# Mutating an antibody against an Orf172 domain protein

The target is a bacteriophage T5 Orf172 DNA-binding domain-containing protein from Geodia barretti, possibly just one domain of it.

Target sequence: MAKFVGKTLEEIAALPVFPEPEETDGGTVSAGGPGYVYFITESGHTSYFKVGRTVNPKIRAGNLQTGNPRELTMQAIEVPQMKVEDRLKEAMAAKYNRANGGKEWFSGNVAEAYNLFLAIVNAA

Starting antibody Fv: VH: EVQLVESGGGLVQPGGSLRLSCAASGFTIDSQWMHWVRQAPGKGLEWVASILPVIDDTSYADSVKGRFTISADTSKNTAYLQMNSLRAEDTAVYYCARNLPVSPDEFEIPQPFGYWGQGTLVTVSS VL: DIQMTQSPSSLSASVGDRVTITCRASQSISNYLAWYQQKPGKAPKLLIYSASTLQSGVPSRFSGSRSGTDFTLTISSLQPEDFATYYCQQSKSFRVSTFGQGTKVEIK

This is the structural model for those sequences.
């Protein structure tokens, strides 16, 4: 059952960390188990956004910020199964174009995309 | 301006079929949860079915599972409710509805039905 | 499944009265509860969402509150146009929605 947990840097930094998913025998990392899904946009009036999953939102936000010259805004939701990320990426790819430079980023109406993010996560 | 307009209601015999339409304007339905809610004469509101068209994610009330099918045609911006094996207890006004949207600056997750159509009457009678 | 028990089923009140309608959820739904008003022959209209947030355009005489799994809709001073049926709805899950059975408010 999804739980909205953080938007500010302080809220994100205070979130509990979940264990990393275990590797399978084939070396593939399972996406199951509890953790977070997130919606990221750039501060200001941009049309770019990213969705993803993490067990540690603070570290993930920091890593993404290091590679991006614009300030990022993260909204994180605790989920019982991080595998919901697969449905998030499927929906975003069905509706939005991927950015040319950042393959995991999408372009489009950010407010609309955020509502789609919530629609999928809240239904899980 | 967001508008939802239901159509396709009418009189049908038990065991029959009917397809309801919900034509939407002022938004695109592909990324919105769309819902059907019915109200039997003199009775309360009953949720029937929901769809998120972009991924074809559907859900049904137990009372209609196996008999009703919710679908959407995003090219026509229209949701549908196919009703089969109709029974007298399916007699109701059928409304379509849409969730209230949330802005990126809000962290509350809205679940309420913020927009409703006018309804279309389905009567199942011999 | 989450059940919503709404009370009373009906009430009669005079213009100016304070009116209170309650809903009880069978399990915790946090603050994910909405209130609707429906007048005869019309579609429902959203009044309150997230237990206590007024929808735009709704008069301030309407308010909502939560105590655990008990939710209350209050009309502080009943007006003639408030003659209607009121429904609560749990909105914790988009997949499954549950309405209370309704409360008919009649003006004496």
């Amino acid at each position: 059952m999804a739980k909205f947990v953080g938007k500010t840097l302080e809220e994100i930094a205070a979130l509990p960390v979940f264990p990393e998913p275990e590797e399978t025998d084939g070396g593939t990392v399972s996406a199951g188990g509890p953790g977070y899904v997130y919606f990221i946009t750039e501060s200001g009036h941009t049309s770019y956004f990213k969705v993803g999953r993490t067990v540690n939102p603070k570290i993930r936000a920091g890593n993404l910020q290091t590679g991006n010259p614009r300030e990022l805004t993260m909204q994180a939701i605790e989920v019982p199964q991080m595998k919901v990320e697969d449905r998030l990426k499927e929906a975003m790819a069905a509706k939005y174009n991927r950015a040319n430079g950042g393959k995991e980023w999408f372009s489009g109406n950010v407010a609309e995309a955020y509502n789609l993010f919530l629609a999928i996560v809240n239904a899980a | 301006e967001v508008q939802l307009v239901e159509s396709g209601g009418g009189l049908v015999q038990p065991g029959g079929s009917l397809r309801l339409s919900c034509a939407a304007s002022g938004f695109t339905i592909d990324s919105q949860w769309m819902h059907w809610v019915r109200q039997a004469p003199g009775k309360g509101l009953e949720w029937v079915a929901s769809i998120l068209p972009v991924i074809d994610d559907t859900s049904y009330a137990d009372s209609v599972k196996g008999r009703f099918t919710i679908s959407a045609d995003t090219s026509k911006n229209t949701a549908y409710l196919q009703m089969n094996s109709l029974r007298a207890e399916d007699t109701a006004v059928y409304y379509c509805a849409r969730n209230l949207p949330v802005s990126p600056d809000e962290f509350e997750i809205p679940q309420p039905f913020g927009y409703w159509g006018q309804g279309t009457l389905v009567t199942v009678s011999s | 499944d989450i059940q919503m028990t709404q009370s009373p089923s009906s009430l009669s009140a005079s213009v100016g009265d304070r009116v209170t309608i309650t809903c009880r959820a069978s399990q915790s739904i946090s603050n994910y509860l909405a209130w609707y008003q429906q007048k005869p022959g019309k579609a429902p209209k959203l009044l309150i969402y997230s237990a206590s947030t007024l929808q735009s355009g709704v008069p301030s005489r309407f308010s909502g509150s939560r105590s655990g799994t008990d939710f209350t809709l209050t009309i502080s001073s009943l007006q003639p146009e408030d003659f209607a049926t009121y429904y609560c709805q749990q909105s914790k899950s988009f997949r499954v929605s549950t309405f209370g059975q309704g409360t008919k408010v009649e003006i004496k």

The site is largely helical, spanning Arg87 to Lys95 and Ala111 to Ala123, with strand residues Phe4 and Gln75 alongside. H: and L: mark the antibody's heavy and light chains, each numbered sequentially; unprefixed residues are the target's.

Every structure and binding effect here is computed from a model's assessment of the interface, not measured. Each mutant is compared with the template, the best design so far.

## H:S103E and L:F94R

H:Ser103 grazes Tyr114, and L:Phe94 rests against Asn122. How do charged replacements fare?

Result: Predicted binding is far weaker, and the mutant cannot be placed reliably. Either charge may be costly to bury. The template stays.

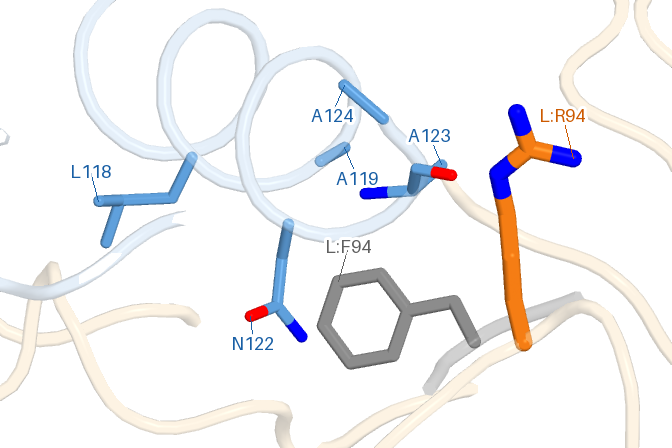
L:F94R near Asn122 and Ala123, with the old side chain gray, the new orange and target residues blue. In every panel, a dashed line is a polar contact in that particular model; only those that persist from model to model count as bonds in the text.

## H:D30T and H:P104V

H:Asp30 forms a salt bridge with Lys95. H:Pro104 contacts Ala111 and Tyr114, and its backbone hydrogen-bonds to Gln75. What do threonine and valine do here?

Result: The predicted effect is strongly negative, with no trustworthy pose. Losing the charge pair or proline's rigidity could be responsible.

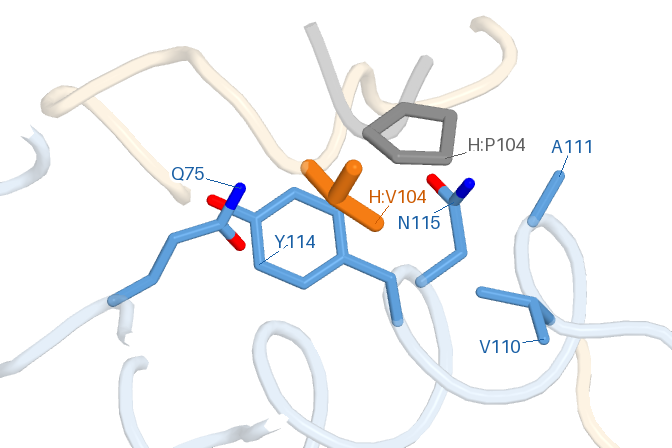
H:P104V beside Gln75, Ala111 and Tyr114.

## H:S31G, H:S103A and H:F107N

H:Ser31 touches Lys95 and Leu116, H:Ser103 brushes Tyr114, and H:Phe107 lies against Phe4. What happens when all three shrink?

Result: Predicted affinity is higher, and this becomes the template. H:Asn107 hydrogen-bonds to the Glu78 backbone, H:Gly31 skims Leu116 and Ala119, and H:Ala103 makes no lasting contact. The new bond may help, although H:Val102 loses its own to Asn115 and no mutation is tested alone.

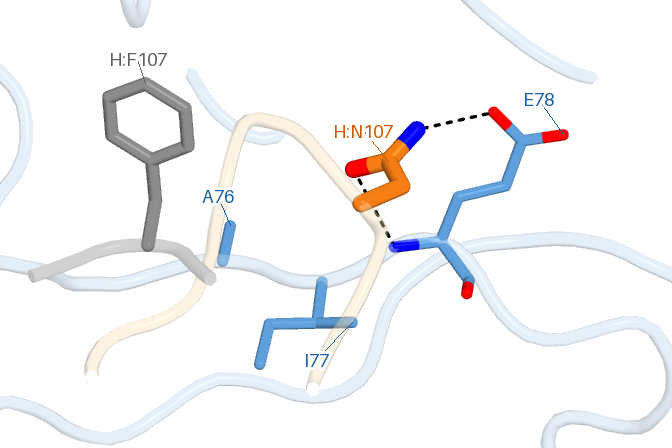
H:F107N beside Ile77 and Glu78.

## H:L52Q and L:R95Y

H:Leu52 sits on Leu116, while L:Arg95 lies near the similarly charged Arg87. How do glutamine and tyrosine compare?

Result: The mutant is far inferior by the score, and its placement is uncertain. A polar amide on a hydrophobic patch may outweigh any relief from repulsion.

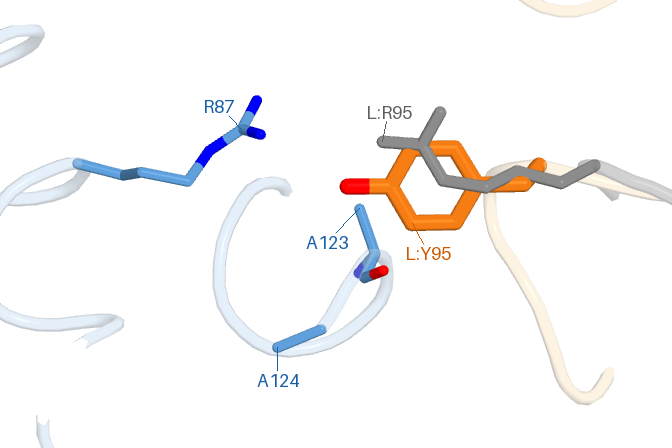
L:R95Y near Arg87 and Ala123.

## H:D30F and H:W33F

H:Asp30 pairs with Lys95. H:Trp33 covers Ala119 and Ala123 and hydrogen-bonds to the Ala119 backbone. What does phenylalanine do at both positions?

Result: Predicted binding is much weaker, without a dependable model of the complex. Phenylalanine offers neither a charge nor a side-chain hydrogen bond, which plausibly explains the drop.

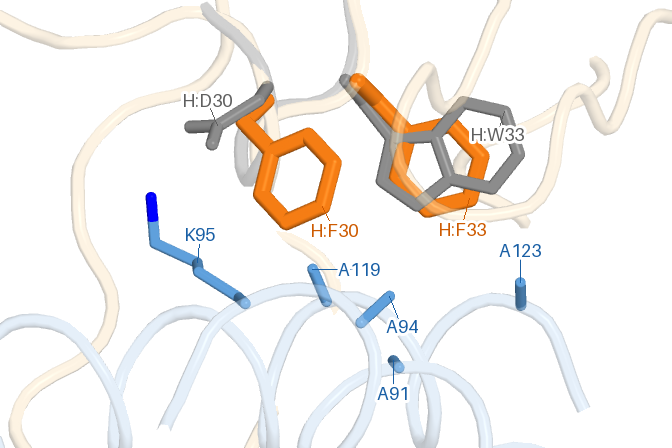
H:D30F and H:W33F near Lys95, Ala119 and Ala123.

## H:L52V, H:V54I and H:N107R

H:Leu52 contacts Leu116, H:Val54 lightly touches Ala91, Ala94, Lys95 and Leu116, and H:Asn107 bonds to Glu78. What follows from resizing them?

Result: Predicted affinity is lower, so the template stays. The pose shifts: H:Val52 meets Ala119, H:Ile54 packs against Ala91, Ala94 and Lys95, and H:Arg107 pairs with Glu11. These gains apparently fail to offset lost packing, including that of H:Ile55 on Glu90 and Ala91.

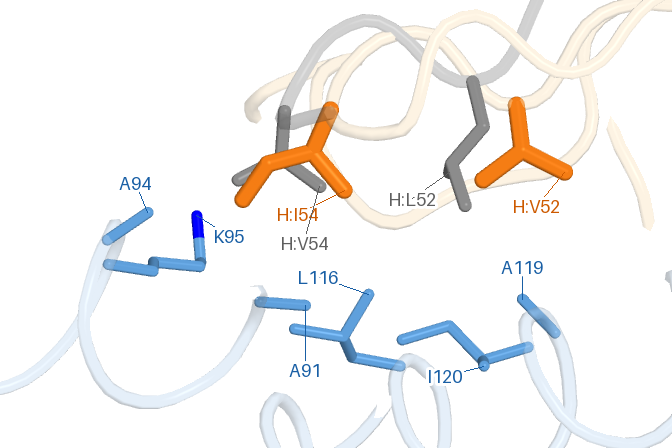
H:V54I and H:L52V near Ala94, Lys95, Leu116 and Ala119.

## H:A103E, L:S91N and L:F94W

H:Ala103 and L:Ser91 have no stable contacts, and L:Phe94 just reaches Ala123. How do larger residues fare?

Result: The predicted effect is heavily negative, and no convincing pose emerges. Both mutants carrying H:Glu103 behave this way, making it a suspect, though both also alter L:Phe94.

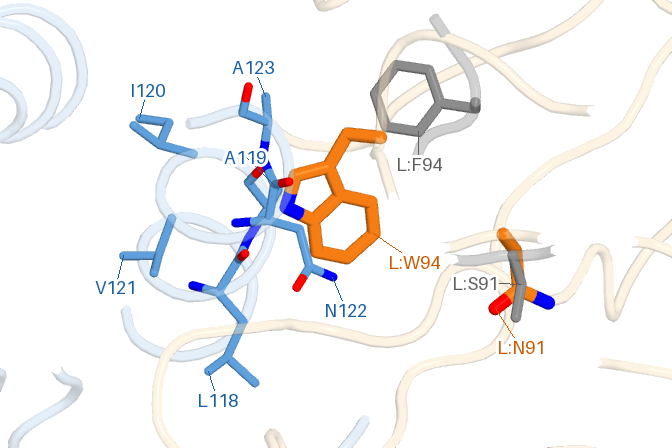
L:F94W and L:S91N near Ala119, Asn122 and Ala123.

## H:D30L, H:D57T and H:N107S

H:Asp30 pairs with Lys95, H:Asp57 with Arg87, and H:Asn107 bonds to Glu78. What is the effect of replacing all three?

Result: Predicted binding falls sharply, leaving the antibody's position unresolved. Removing two salt bridges at once is a likely cause.

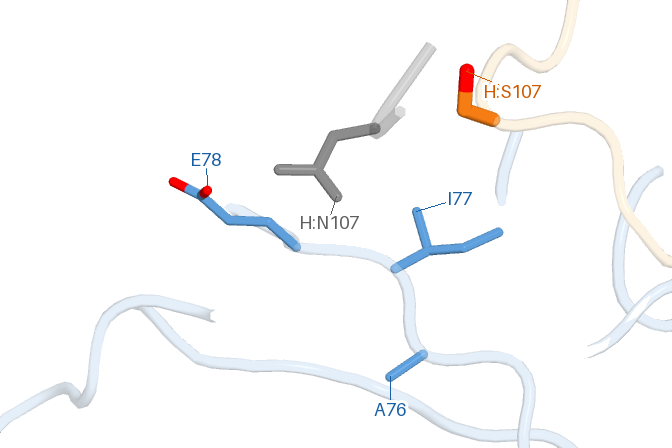
H:N107S beside Ile77 and Glu78.

## H:E108P and L:S93N

Neither H:Glu108 nor L:Ser93 holds a steady contact. Does changing them matter?

Result: Predicted binding is stronger, and both mutations join the template. H:Pro108 nestles against Phe4, Ile77, Tyr114 and Leu118, and its backbone bonds to Asn122; L:Asn93 stays clear of the target. Proline probably suits this hydrophobic surface and steadies the loop, where H:Val102 and H:Pro104 regain backbone bonds.

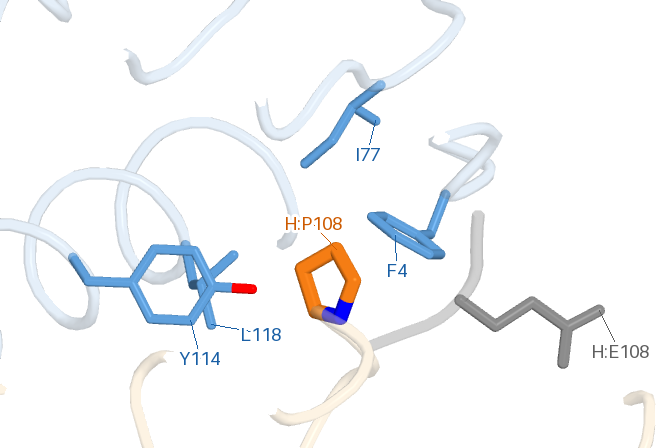
H:E108P against Phe4, Ile77, Tyr114 and Leu118.

## H:L52V and H:I109V

H:Leu52 now spans Leu116, Ala119 and Ile120, while H:Ile109 grazes Asn122. What does trimming each by one carbon do?

Result: Predicted affinity is much lower. H:Val52 keeps only Ala119, H:Val109 loses touch, and H:Val54 and H:Ile55 give up packing. Valine seems too short at H:52, consistent with its earlier appearance.

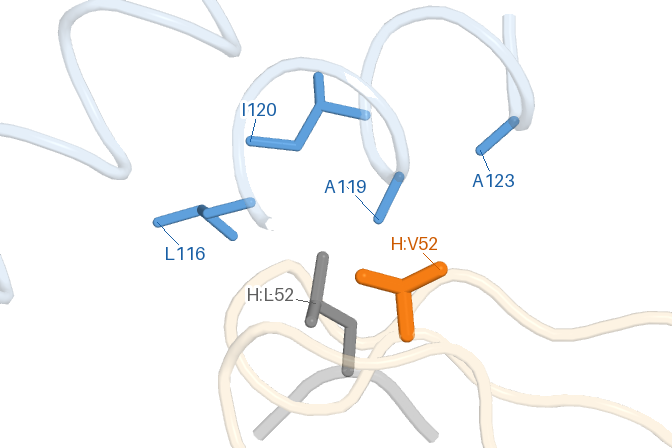
H:L52V facing Leu116, Ala119 and Ile120.

## H:D30E and H:D105Y

H:Asp30 pairs with Lys95, and the H:Asp105 backbone bonds to Lys7. How do glutamate and tyrosine compare?

Result: By the score, this mutant is inferior. Both interactions survive, and H:Tyr105 adds packing on Lys7, Thr73 and Gln75. However, H:Pro104 loses its Gln75 bond and H:Asn107 leaves Phe4, its partner in this template, suggesting a disturbed loop.

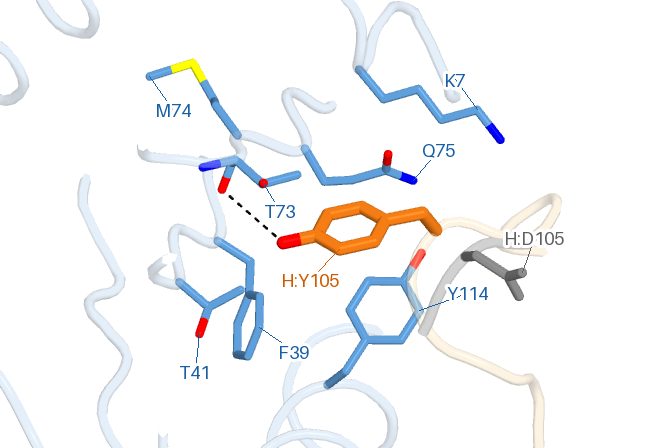
H:D105Y near Lys7, Thr73 and Gln75.

## H:P104S and H:N107L

H:Pro104 bonds to Gln75 and touches Ala111, while H:Asn107 rests on Phe4. What do serine and leucine bring?

Result: Predicted binding weakens greatly, and the pose moves. H:Leu107 reaches Ile77 and Val121, but H:Ser104 makes only glancing contacts, and H:Val102 loses its Asn115 bond. As with H:P104V, the loop may miss proline's constraint.

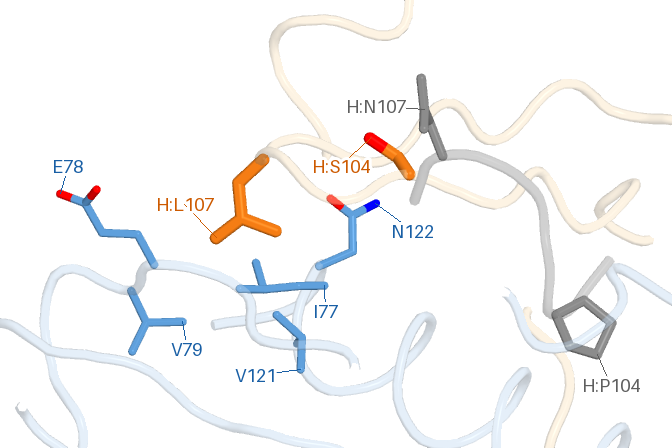
H:N107L and H:P104S near Ile77, Val121 and Asn122.

## H:E106Q and L:F94W

The H:Glu106 backbone bonds to Tyr114, and L:Phe94 brushes Ala119 and Ala123. What happens with an amide and a larger ring?

Result: Predicted affinity is essentially unchanged, so neither mutation is kept. H:Gln106 retains the bond, which needs no side-chain charge. L:Trp94 packs against Leu118 and Ala119, so tryptophan appears tolerable in this template.

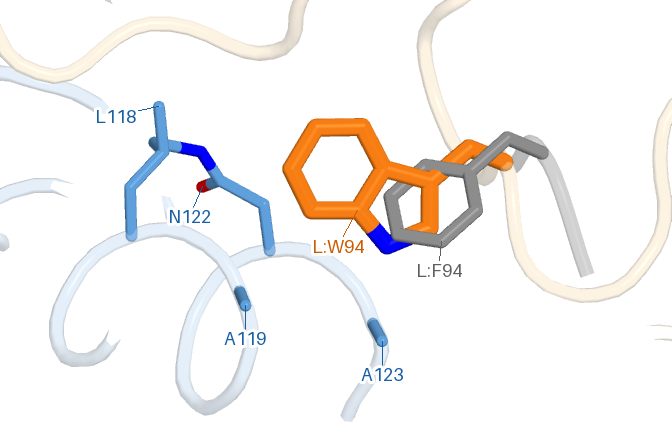
L:F94W beside Leu118 and Ala119.

## H:V102R and L:K92R

H:Val102 touches Leu118 and bonds to Asn115 through its backbone; L:Lys92 contacts Met1. How does arginine fare at both?

Result: The predicted effect is positive, and both mutations are kept. H:Arg102 preserves those contacts and adds Tyr114, while L:Arg92 stays on Met1. H:Pro104 gains Val110 and Tyr114, and the H:Glu106 backbone bonds to Gln75. Arginine's long chain may improve packing, though the two mutations cannot be separated.

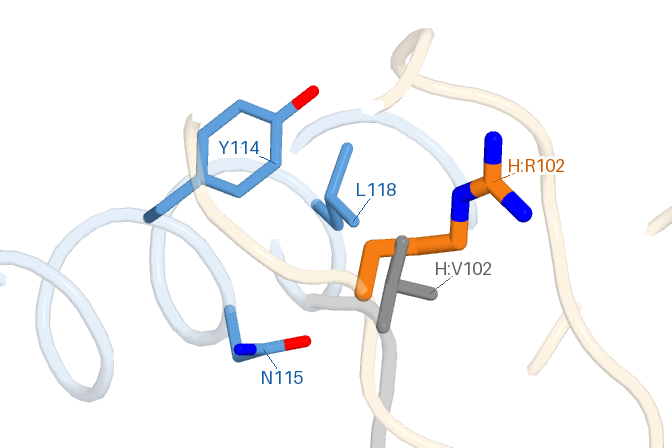
H:V102R beside Tyr114, Asn115 and Leu118.

## The design and its target

The best design carries H:S31G, H:V102R, H:S103A, H:F107N, H:E108P, L:K92R and L:S93N. Its interface is confidently modelled, and its predicted binding is far stronger than the starting antibody's.

Final sequence: VH: EVQLVESGGGLVQPGGSLRLSCAASGFTIDGQWMHWVRQAPGKGLEWVASILPVIDDTSYADSVKGRFTISADTSKNTAYLQMNSLRAEDTAVYYCARNLPRAPDENPIPQPFGYWGQGTLVTVSS VL: DIQMTQSPSSLSASVGDRVTITCRASQSISNYLAWYQQKPGKAPKLLIYSASTLQSGVPSRFSGSRSGTDFTLTISSLQPEDFATYYCQQSRNFRVSTFGQGTKVEIK

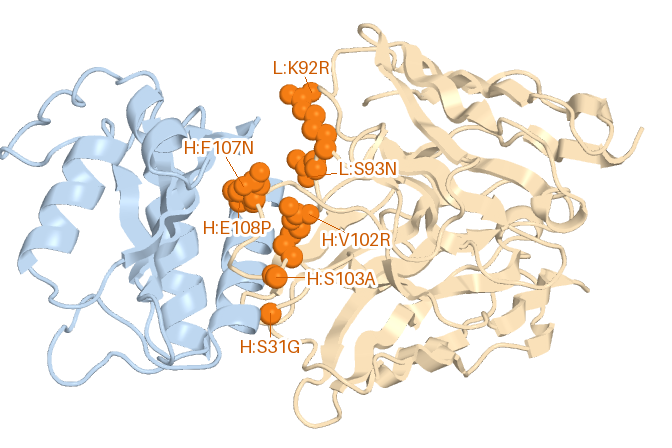
The final complex, with the target pale blue, the antibody pale orange and mutated side chains as orange spheres.

Because mutations come in groups, preferences at single positions are inferences. The predictions favor acidic residues at H:30 and H:57, facing Lys95 and Arg87. The hydrophobic helix face from Leu116 to Ala123 suits leucine at H:52 and tryptophan at H:33, with an aromatic ring at L:94.

In the third heavy-chain loop, they favor a long side chain at H:102 against Tyr114 and Leu118, a small one at H:103, and prolines at H:104 and H:108, the latter against Phe4 and Ile77. This loop's backbone bonds to Lys7, Gln75, Tyr114 and Asn115 are worth preserving. Avoid neutralizing the salt bridges, putting glutamate at H:103, shortening H:Leu52 or making it polar, and adding bulk that displaces existing contacts.